Q: What is the target?

A: It is a histidine kinase/HSP90-like ATPase domain-containing protein from Anaerococcus. The site is mostly helical, with hydrophobic side chains flanked by acidic ones.

Q: The target sequence is: MDTISLTIPPKTIYLKSMRLLAASLASDIGFDIEEVEDIRVVVSEAINYKMSDRNIKINFYTKENLMKVEVIGKDREIEEENLKIKQIILEQLADKVEVFEDKIILTKEK

The starting design, a 70-residue minibinder, is: MLRVRLRYKSLEDALRAFEKVKRAAESFSFTEAEGEIVEKEDGSKVGILRVKVRGKPAIMEFEVEDDENQ

Predicted structure:
């Protein structure tokens, strides 16, 4: 399983780069167009959830038809109802979502 | 099926949250949202938001907290 690790400042301008990277990786390892779009969305939302005043570390773990994304950082404050719809979206688009105090782990498998 | 229950101090707050989340869900092209206000057996009201994300259903319920007034 290959690993790509990045650390970004907590600024929304870097989300575009992370979405492009996630899409490129997902496409190369065998996900179809709809799955690649789903991966873009879940990665973007997970990073946004960590868009606080601290840097965000992102680890991409890839192998044939499997992507796991680990987003490490400080949670931003968010109203409960907005958090719940975001969680629903993540859980419905990813195969597995694991939420810890300091990180979110997303898994998509073909 | 994923089911989420949210509690609010007043009906006004519950309905405001219900509309906000419905609007947020509708902002995604892969998400459909259908809402209704349902009256429970005890006469209280609940906002029910049925969400489909890529066709996968989930339910969000927007309820008023039980009356805890003195």
């Amino acid at each position: 399983m290959d690993t790509i690790s990045l650390t970004i400042p907590p600024k929304t301008i870097y989300l575009k780069s992370m979405r492009l990277l996630a899409a490129s990786l997902a496409s190369d390892i065998g996900f179809d167009i709809e799955e690649v779009e789903d991966i873009r969305v879940v990665v973007s939302e997970a990073i946004n959830y960590k868009m606080s005043d601290r840097n965000i570390k992102i680890n991409f773990y890839t192998k044939e038809n499997l992507m796991k994304v680990e987003v490490i950082g400080k949670d931003r404050e968010i109203e409960e109802e907005n958090l719940k719809i975001k969680q629903i979206i993540l859980e419905q688009l990813a195969d597995k979502v694991e939420v810890f105090e300091d990180k979110i782990i997303l898994t998509k498998e073909k | 099926m994923l089911r989420v229950r949210l509690r609010y101090k007043s009906l006004e707050d519950a309905l405001r949250a219900f509309e906000k989340v419905k609007r947020a869900a509708e902002s995604f092209s892969f998400t459909e949202a259908e809402g209704e206000i349902v009256e429970k057996e005890d006469g209280s009201k609940v906002g029910i938001l049925r969400v489909k994300v890529r066709g996968k259903p989930a339910i969000m319920e927007f309820e008023v907290e039980d009356d805890e007034n003195q």

How are edits judged?

A: Each step edits the binder and is compared with the baseline, the best design so far. All structures and outcomes are computed rather than measured, so real binding may differ.

Q: The first edit is A25Q. Ala25, in the binder's helix, just grazes target Ile85. What happens?

A: Computed binding goes down, and no reliable complex emerges. Glutamine may be too long or too polar for this spot.

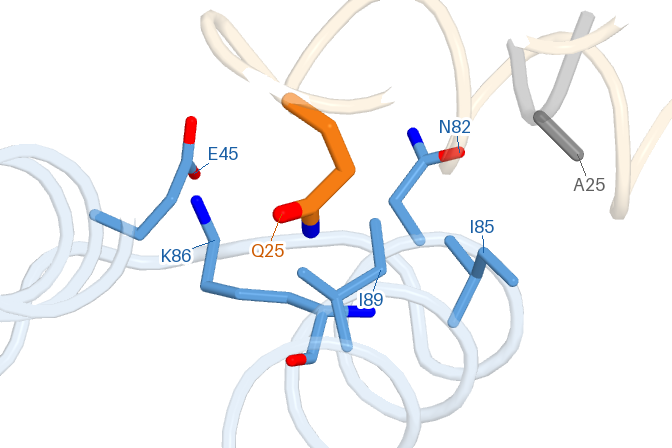
A25Q overlaid on the earlier pose near target Asn82, Ile85 and Ile89, with the old side chain gray, the new one orange and target residues blue. The close-ups each come from a single predicted structure, whose polar contacts are dashed; the discussion ignores those that don't recur across predictions.

Q: What about L6M with Y8I, on the first strand? Leu6 rests against target Glu80 and Glu81, and Tyr8 hydrogen-bonds to Glu81.

A: The pair comes out far behind in the prediction, with the binder's placement uncertain. Isoleucine cannot make tyrosine's hydrogen bond, which may contribute, but the methionine could also be responsible.

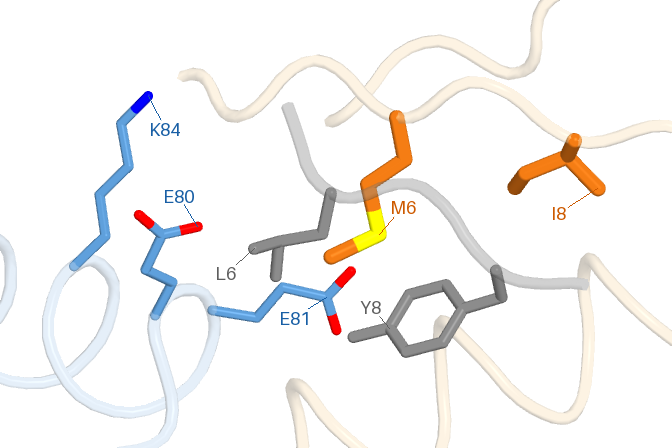
L6M and Y8I beside target Glu80, Glu81 and Lys84.

Q: Val51, on the third strand, touches target Ile85. How does V51L fare?

A: It is predicted to improve binding and joins the baseline. Leu51 only brushes target Ile85 and Ile88, while binder Leu2 gains contact with target Gln92 and binder Lys20 settles against target Glu81. The longer side chain may adjust how the binder sits, since its own contacts explain little.

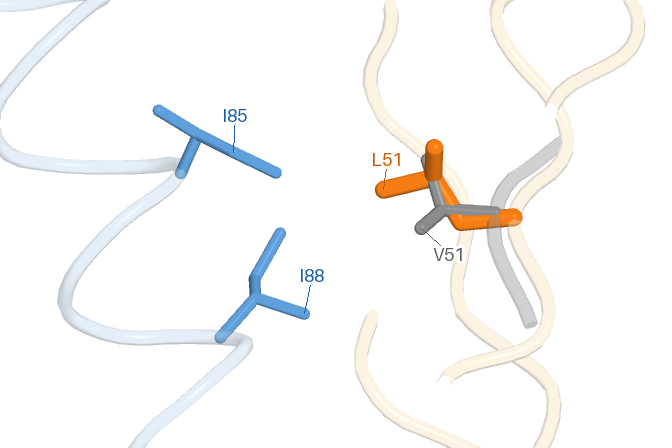
V51L with target Ile85 and Ile88.

Q: And Y8F with F28W? Tyr8 bonds to target Glu81, and Phe28, in a loop, lies against target Ile89.

A: Computed binding goes down sharply, leaving no dependable pose. The missing hydroxyl at position 8 or the bulkier ring at 28 could each be the cause.

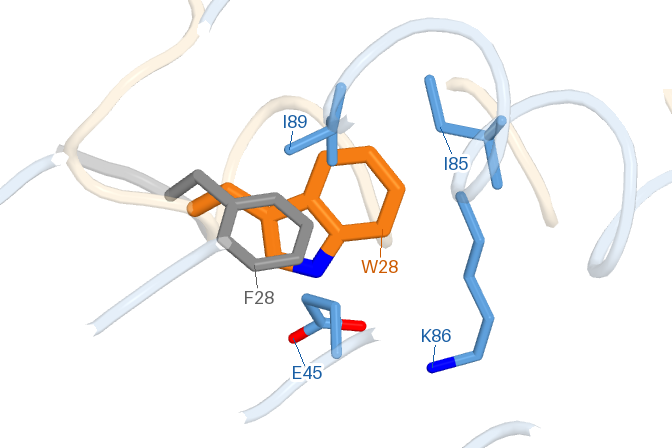
F28W overlaid on the earlier pose, near target Glu45, Ile85, Lys86 and Ile89.

Q: Binder Ile37, on the second strand, has no lasting contact with the target. Does I37V matter?

A: Predicted binding is essentially unchanged, and the baseline keeps isoleucine. Valine makes no steady contact either, so the removed carbon probably matters little to the interface.

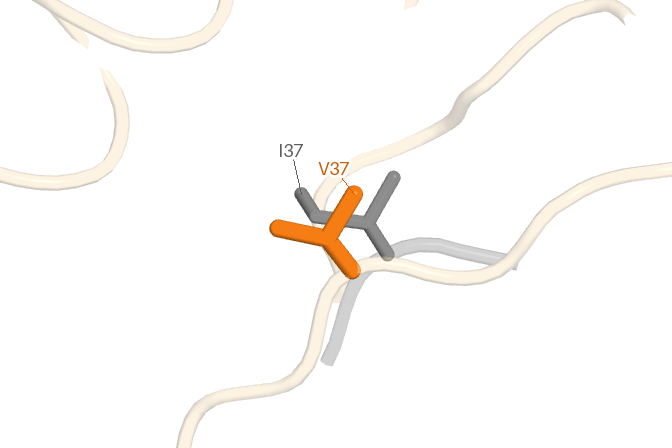
I37V, with no target residue near enough to draw.

Q: Next come A17Y and M60Y. Ala17 in the helix touches target Glu81, and Met60 on the fourth strand spans target Lys84, Ile85 and Ile88.

A: Together they are predicted to impair binding severely, and the binder finds no clear position. Two large rings may simply crowd the target's helix.

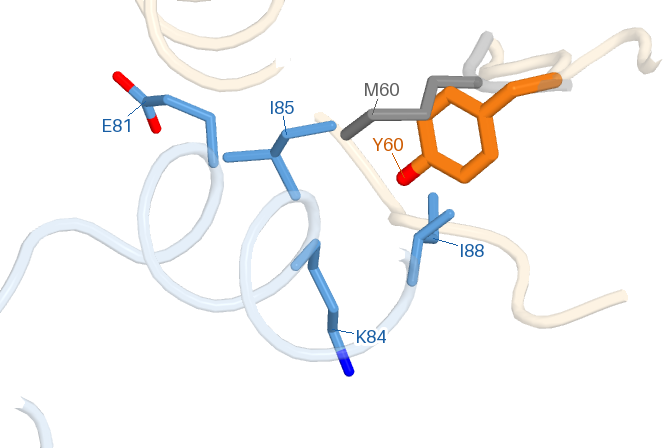
M60Y overlaid on the earlier pose, facing target Glu81, Lys84, Ile85 and Ile88.

Q: What if M60L alone replaces that methionine, which lies across target Lys84, Ile85 and Ile88?

A: It comes out far behind in the prediction. Leu60 keeps only Ile88, and binder Val4 and Leu6 lose contacts, despite gains elsewhere. Branched leucine probably cannot follow the surface as the longer, flexible methionine does.

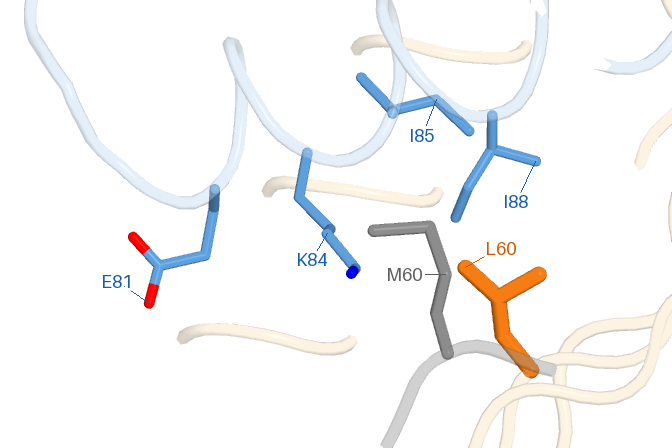
M60L beside target Glu81, Lys84, Ile85 and Ile88.

Q: How about R54N with A58V? Loop residue Arg54 forms salt bridges with target Glu34 and Asp38 and touches Leu93. Ala58, on the fourth strand, meets target Ile88.

A: Computed binding goes down steeply, with no trustworthy complex. Asparagine lacks the charge for those salt bridges, and valine may crowd the strand, but this step cannot separate the two effects.

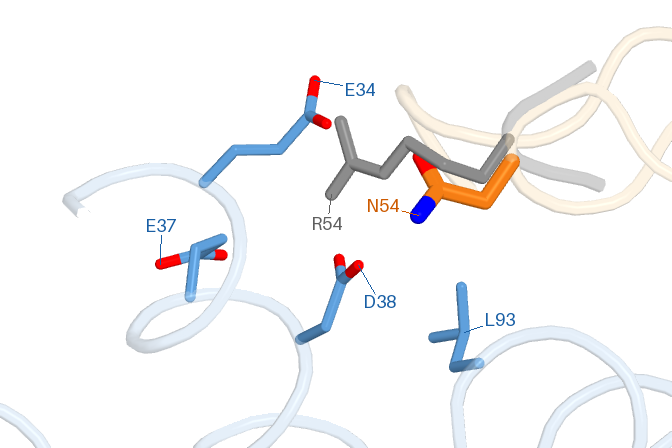
R54N overlaid on the earlier pose, near target Glu34, Glu37, Asp38 and Leu93.

Q: What do F28Y and E61R do? Phe28 contacts target Ile89, while Glu61, on the fourth strand, has no steady partner on the target.

A: They come out ahead in the prediction, and both enter the baseline. Tyr28 keeps the Ile89 contact, and also touches and hydrogen-bonds to target Glu45. Tyrosine plausibly suits this border between hydrophobic and acidic surface. Arg61 makes no steady contact, though its charge could help near an acidic target, so neither edit gets sole credit.

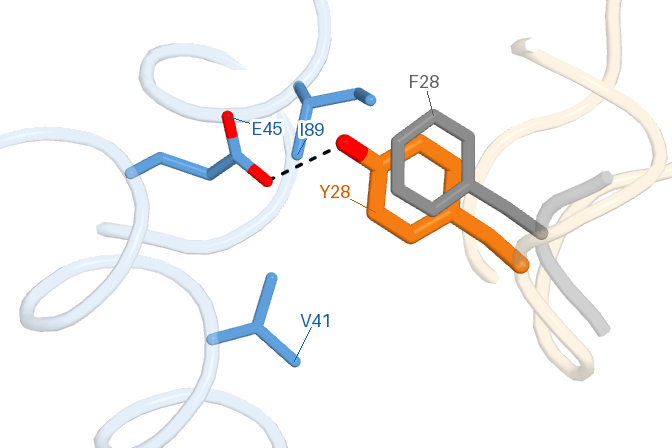
F28Y with target Val41, Glu45 and Ile89.

Q: Then R54K with P57T? Arg54 pairs with target Glu34 and Asp38, and Pro57, on the fourth strand, has a backbone hydrogen bond to target Gln92.

A: This step is predicted to impair binding greatly. Thr57 preserves the backbone bond, and Lys54 holds target Asp38 and Leu93 but loses Glu34. Binder Leu2 and Val4 also shed contacts. Arginine's broad charged group may bridge the two acids better, and proline's rigidity may help as well.

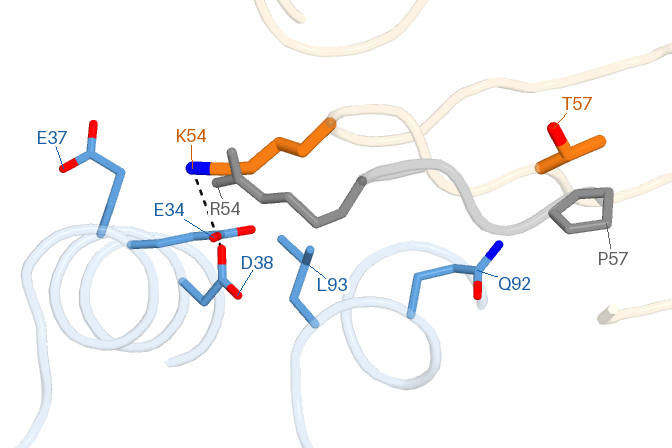
R54K and P57T near target Glu34, Asp38, Gln92 and Leu93.

Q: What does Y8E do by itself, where Tyr8 hydrogen-bonds to target Glu81?

A: Computed binding goes down. Glu8 has no stable contact with the target, and other contacts shift. The lost bond and repulsion from Glu81 are likely reasons.

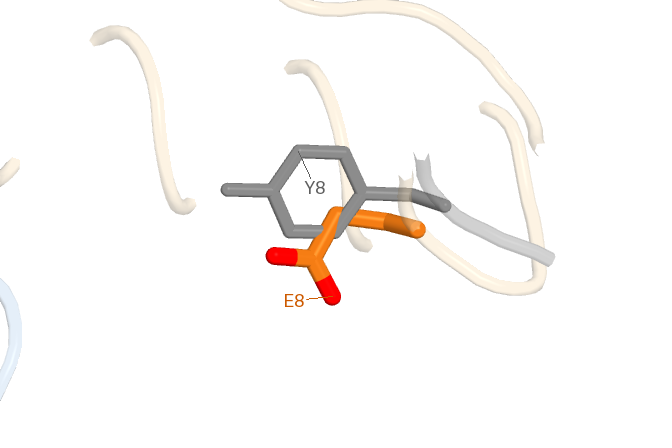
Y8E with the old binder overlaid on the new pose and no target residue close enough to draw.

Q: Consider A25V with F30D. Ala25 lightly touches target Ile85, and loop residue Phe30 sits against target Val41, Ile89 and Leu93.

A: The variant falls far behind in the prediction. Val25 does rest on Ile85, but Asp30 retains only a glancing contact with Val41. Replacing a ring with a charge on this hydrophobic patch is a likely cost, though valine may share the blame.

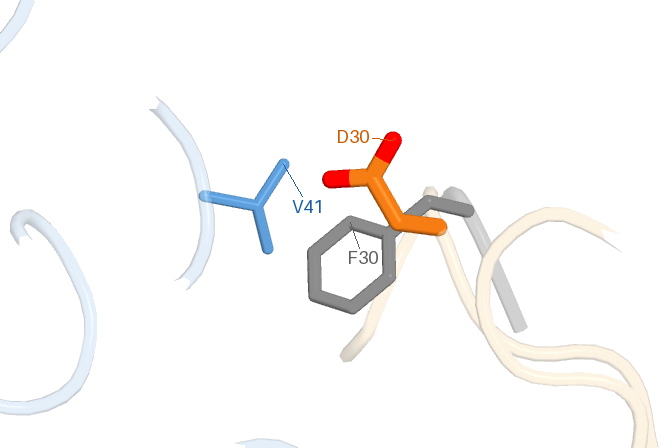
F30D near target Val41, with the old binder overlaid on the new pose.

Q: And L6K with R54Y? Leu6 lies against target Glu80 and Glu81, and Arg54 bridges target Glu34 and Asp38.

A: Computed binding goes down a long way, and the pose becomes uncertain. Tyrosine cannot form arginine's salt bridges, which may explain part of it. The lysine's own effect is unknown.

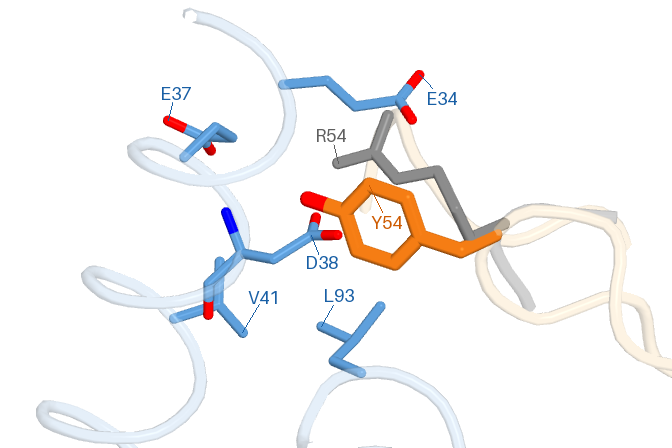
R54Y overlaid on the earlier pose, near target Glu34, Asp38 and Leu93.

Q: What about A17N and A58W, where the alanines touch target Glu81 and Ile88 respectively?

A: They are predicted to impair binding heavily, with no settled arrangement of the two chains. Tryptophan may not fit against Ile88. That agrees with the step containing A58V, although neither enlargement is tested alone.

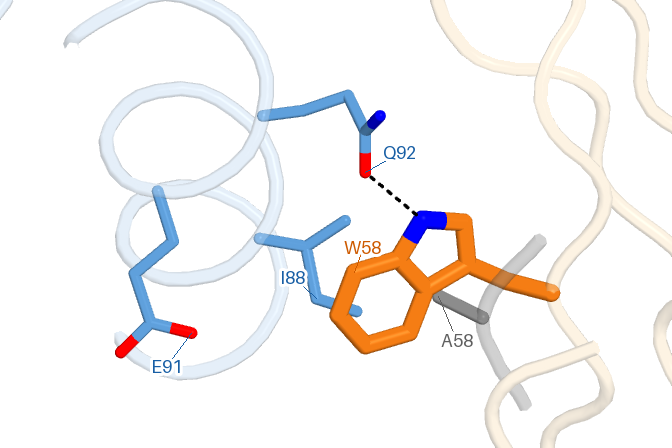
A58W beside target Ile88, Glu91 and Gln92.

Q: Now L2H with K20S. Leu2, in a loop, touches target Ile88, Glu91 and Gln92. Lys20, in the helix, forms salt bridges with target Glu79 and Glu81.

A: The prediction comes out about level, so the baseline stays. His2 keeps leucine's partners and adds a hydrogen bond to Glu91. Ser20 gives up the salt bridges and merely skims target Asn82, and binder Lys56 loses a backbone bond to Gln92. Gains and losses may cancel.

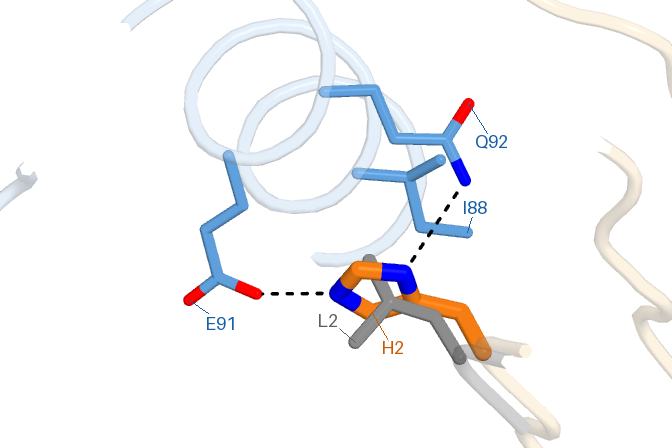
L2H with target Ile88, Glu91 and Gln92.

Q: How do V21M and A25L fare in the helix? Val21 contacts target Glu81 and Ile85, and Ala25 sits at the edge of Ile85.

A: They come out far behind in the prediction, without a credible pose. Longer side chains on this face may hold the binder's helix away from the target's.

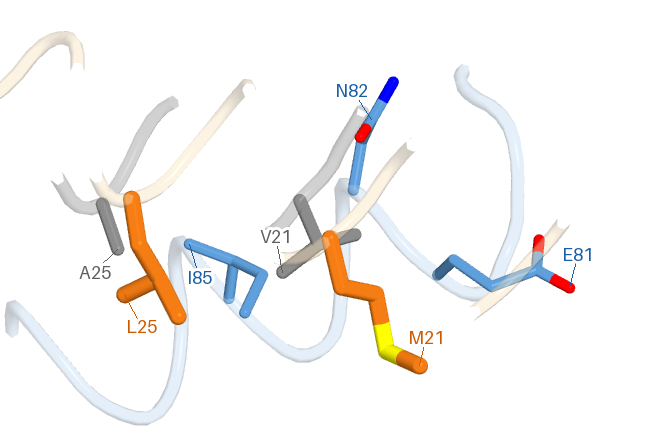
V21M and A25L facing target Glu81, Asn82 and Ile85.

Q: And A17S with V21A? Both old residues touch target Glu81, and Val21 also reaches Ile85.

A: Computed binding goes up, and both edits are kept. Ser17 adds a hydrogen bond to Glu81, while Ala21 still touches Glu81 but leaves Ile85. Binder Ala24 now meets target Asn82 and Ile85, and some contacts near the binder's N-terminus shift or disappear. The hydroxyl may anchor the helix while the smaller alanine lets it settle closer, though their shares are unresolved.

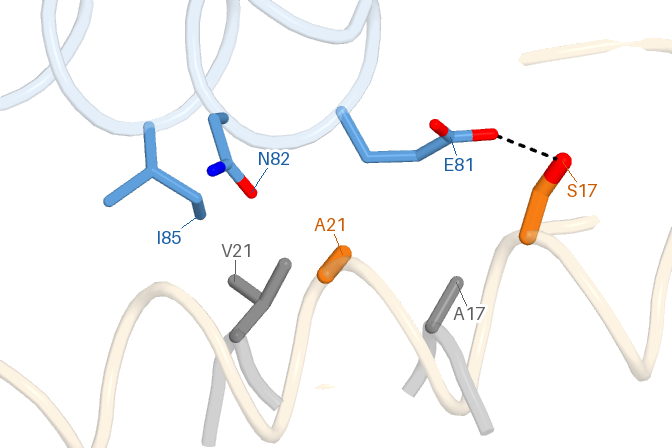
A17S and V21A facing target Glu81, Asn82 and Ile85.

Q: Which design is best overall?

A: The one carrying A17S, V21A, F28Y, V51L and E61R. It comes out far ahead of the start in the prediction, with a confidently modelled interface.

Its sequence is: MLRVRLRYKSLEDALRSFEKAKRAAESYSFTEAEGEIVEKEDGSKVGILRLKVRGKPAIMRFEVEDDENQ

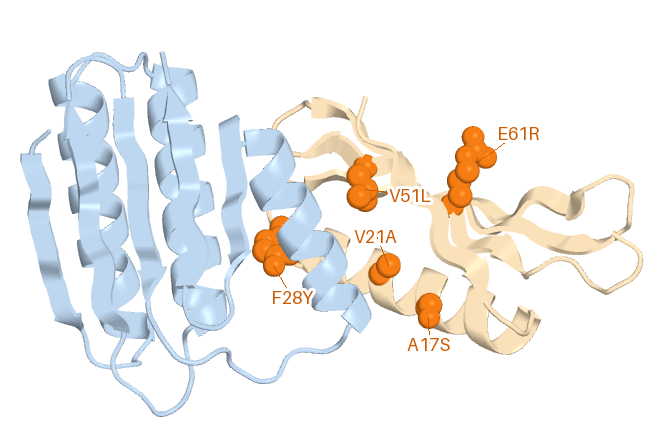
The final complex, with the target pale blue, the binder pale orange and side chains that differ from the start as orange spheres.

Q: So what does this target want from a binder?

A: The predictions favor hydrophobic cover for target Val41, Ile85, Ile88, Ile89 and Leu93, supplied by binder Phe30, Leu51, Val53 and Met60, with Leu2 and Val4 alongside. Shape matters too: leucine does better than valine at 51, but much worse than methionine at 60.

Around that patch, they favor positive charge and hydrogen-bond donors facing the acids. Binder Arg54 pairs with target Glu34 and Asp38, Tyr28 with target Glu45, and Ser17 with target Glu81. The backbone of binder Lys56 and Pro57 holds target Gln92.

They also favor small side chains at binder positions 17, 21, 25 and 58. Avoid bulk there, an acid at 8 or 30, and replacing Arg54. Much of this rests on paired edits, so the overall pattern is firmer than the case for most single residues.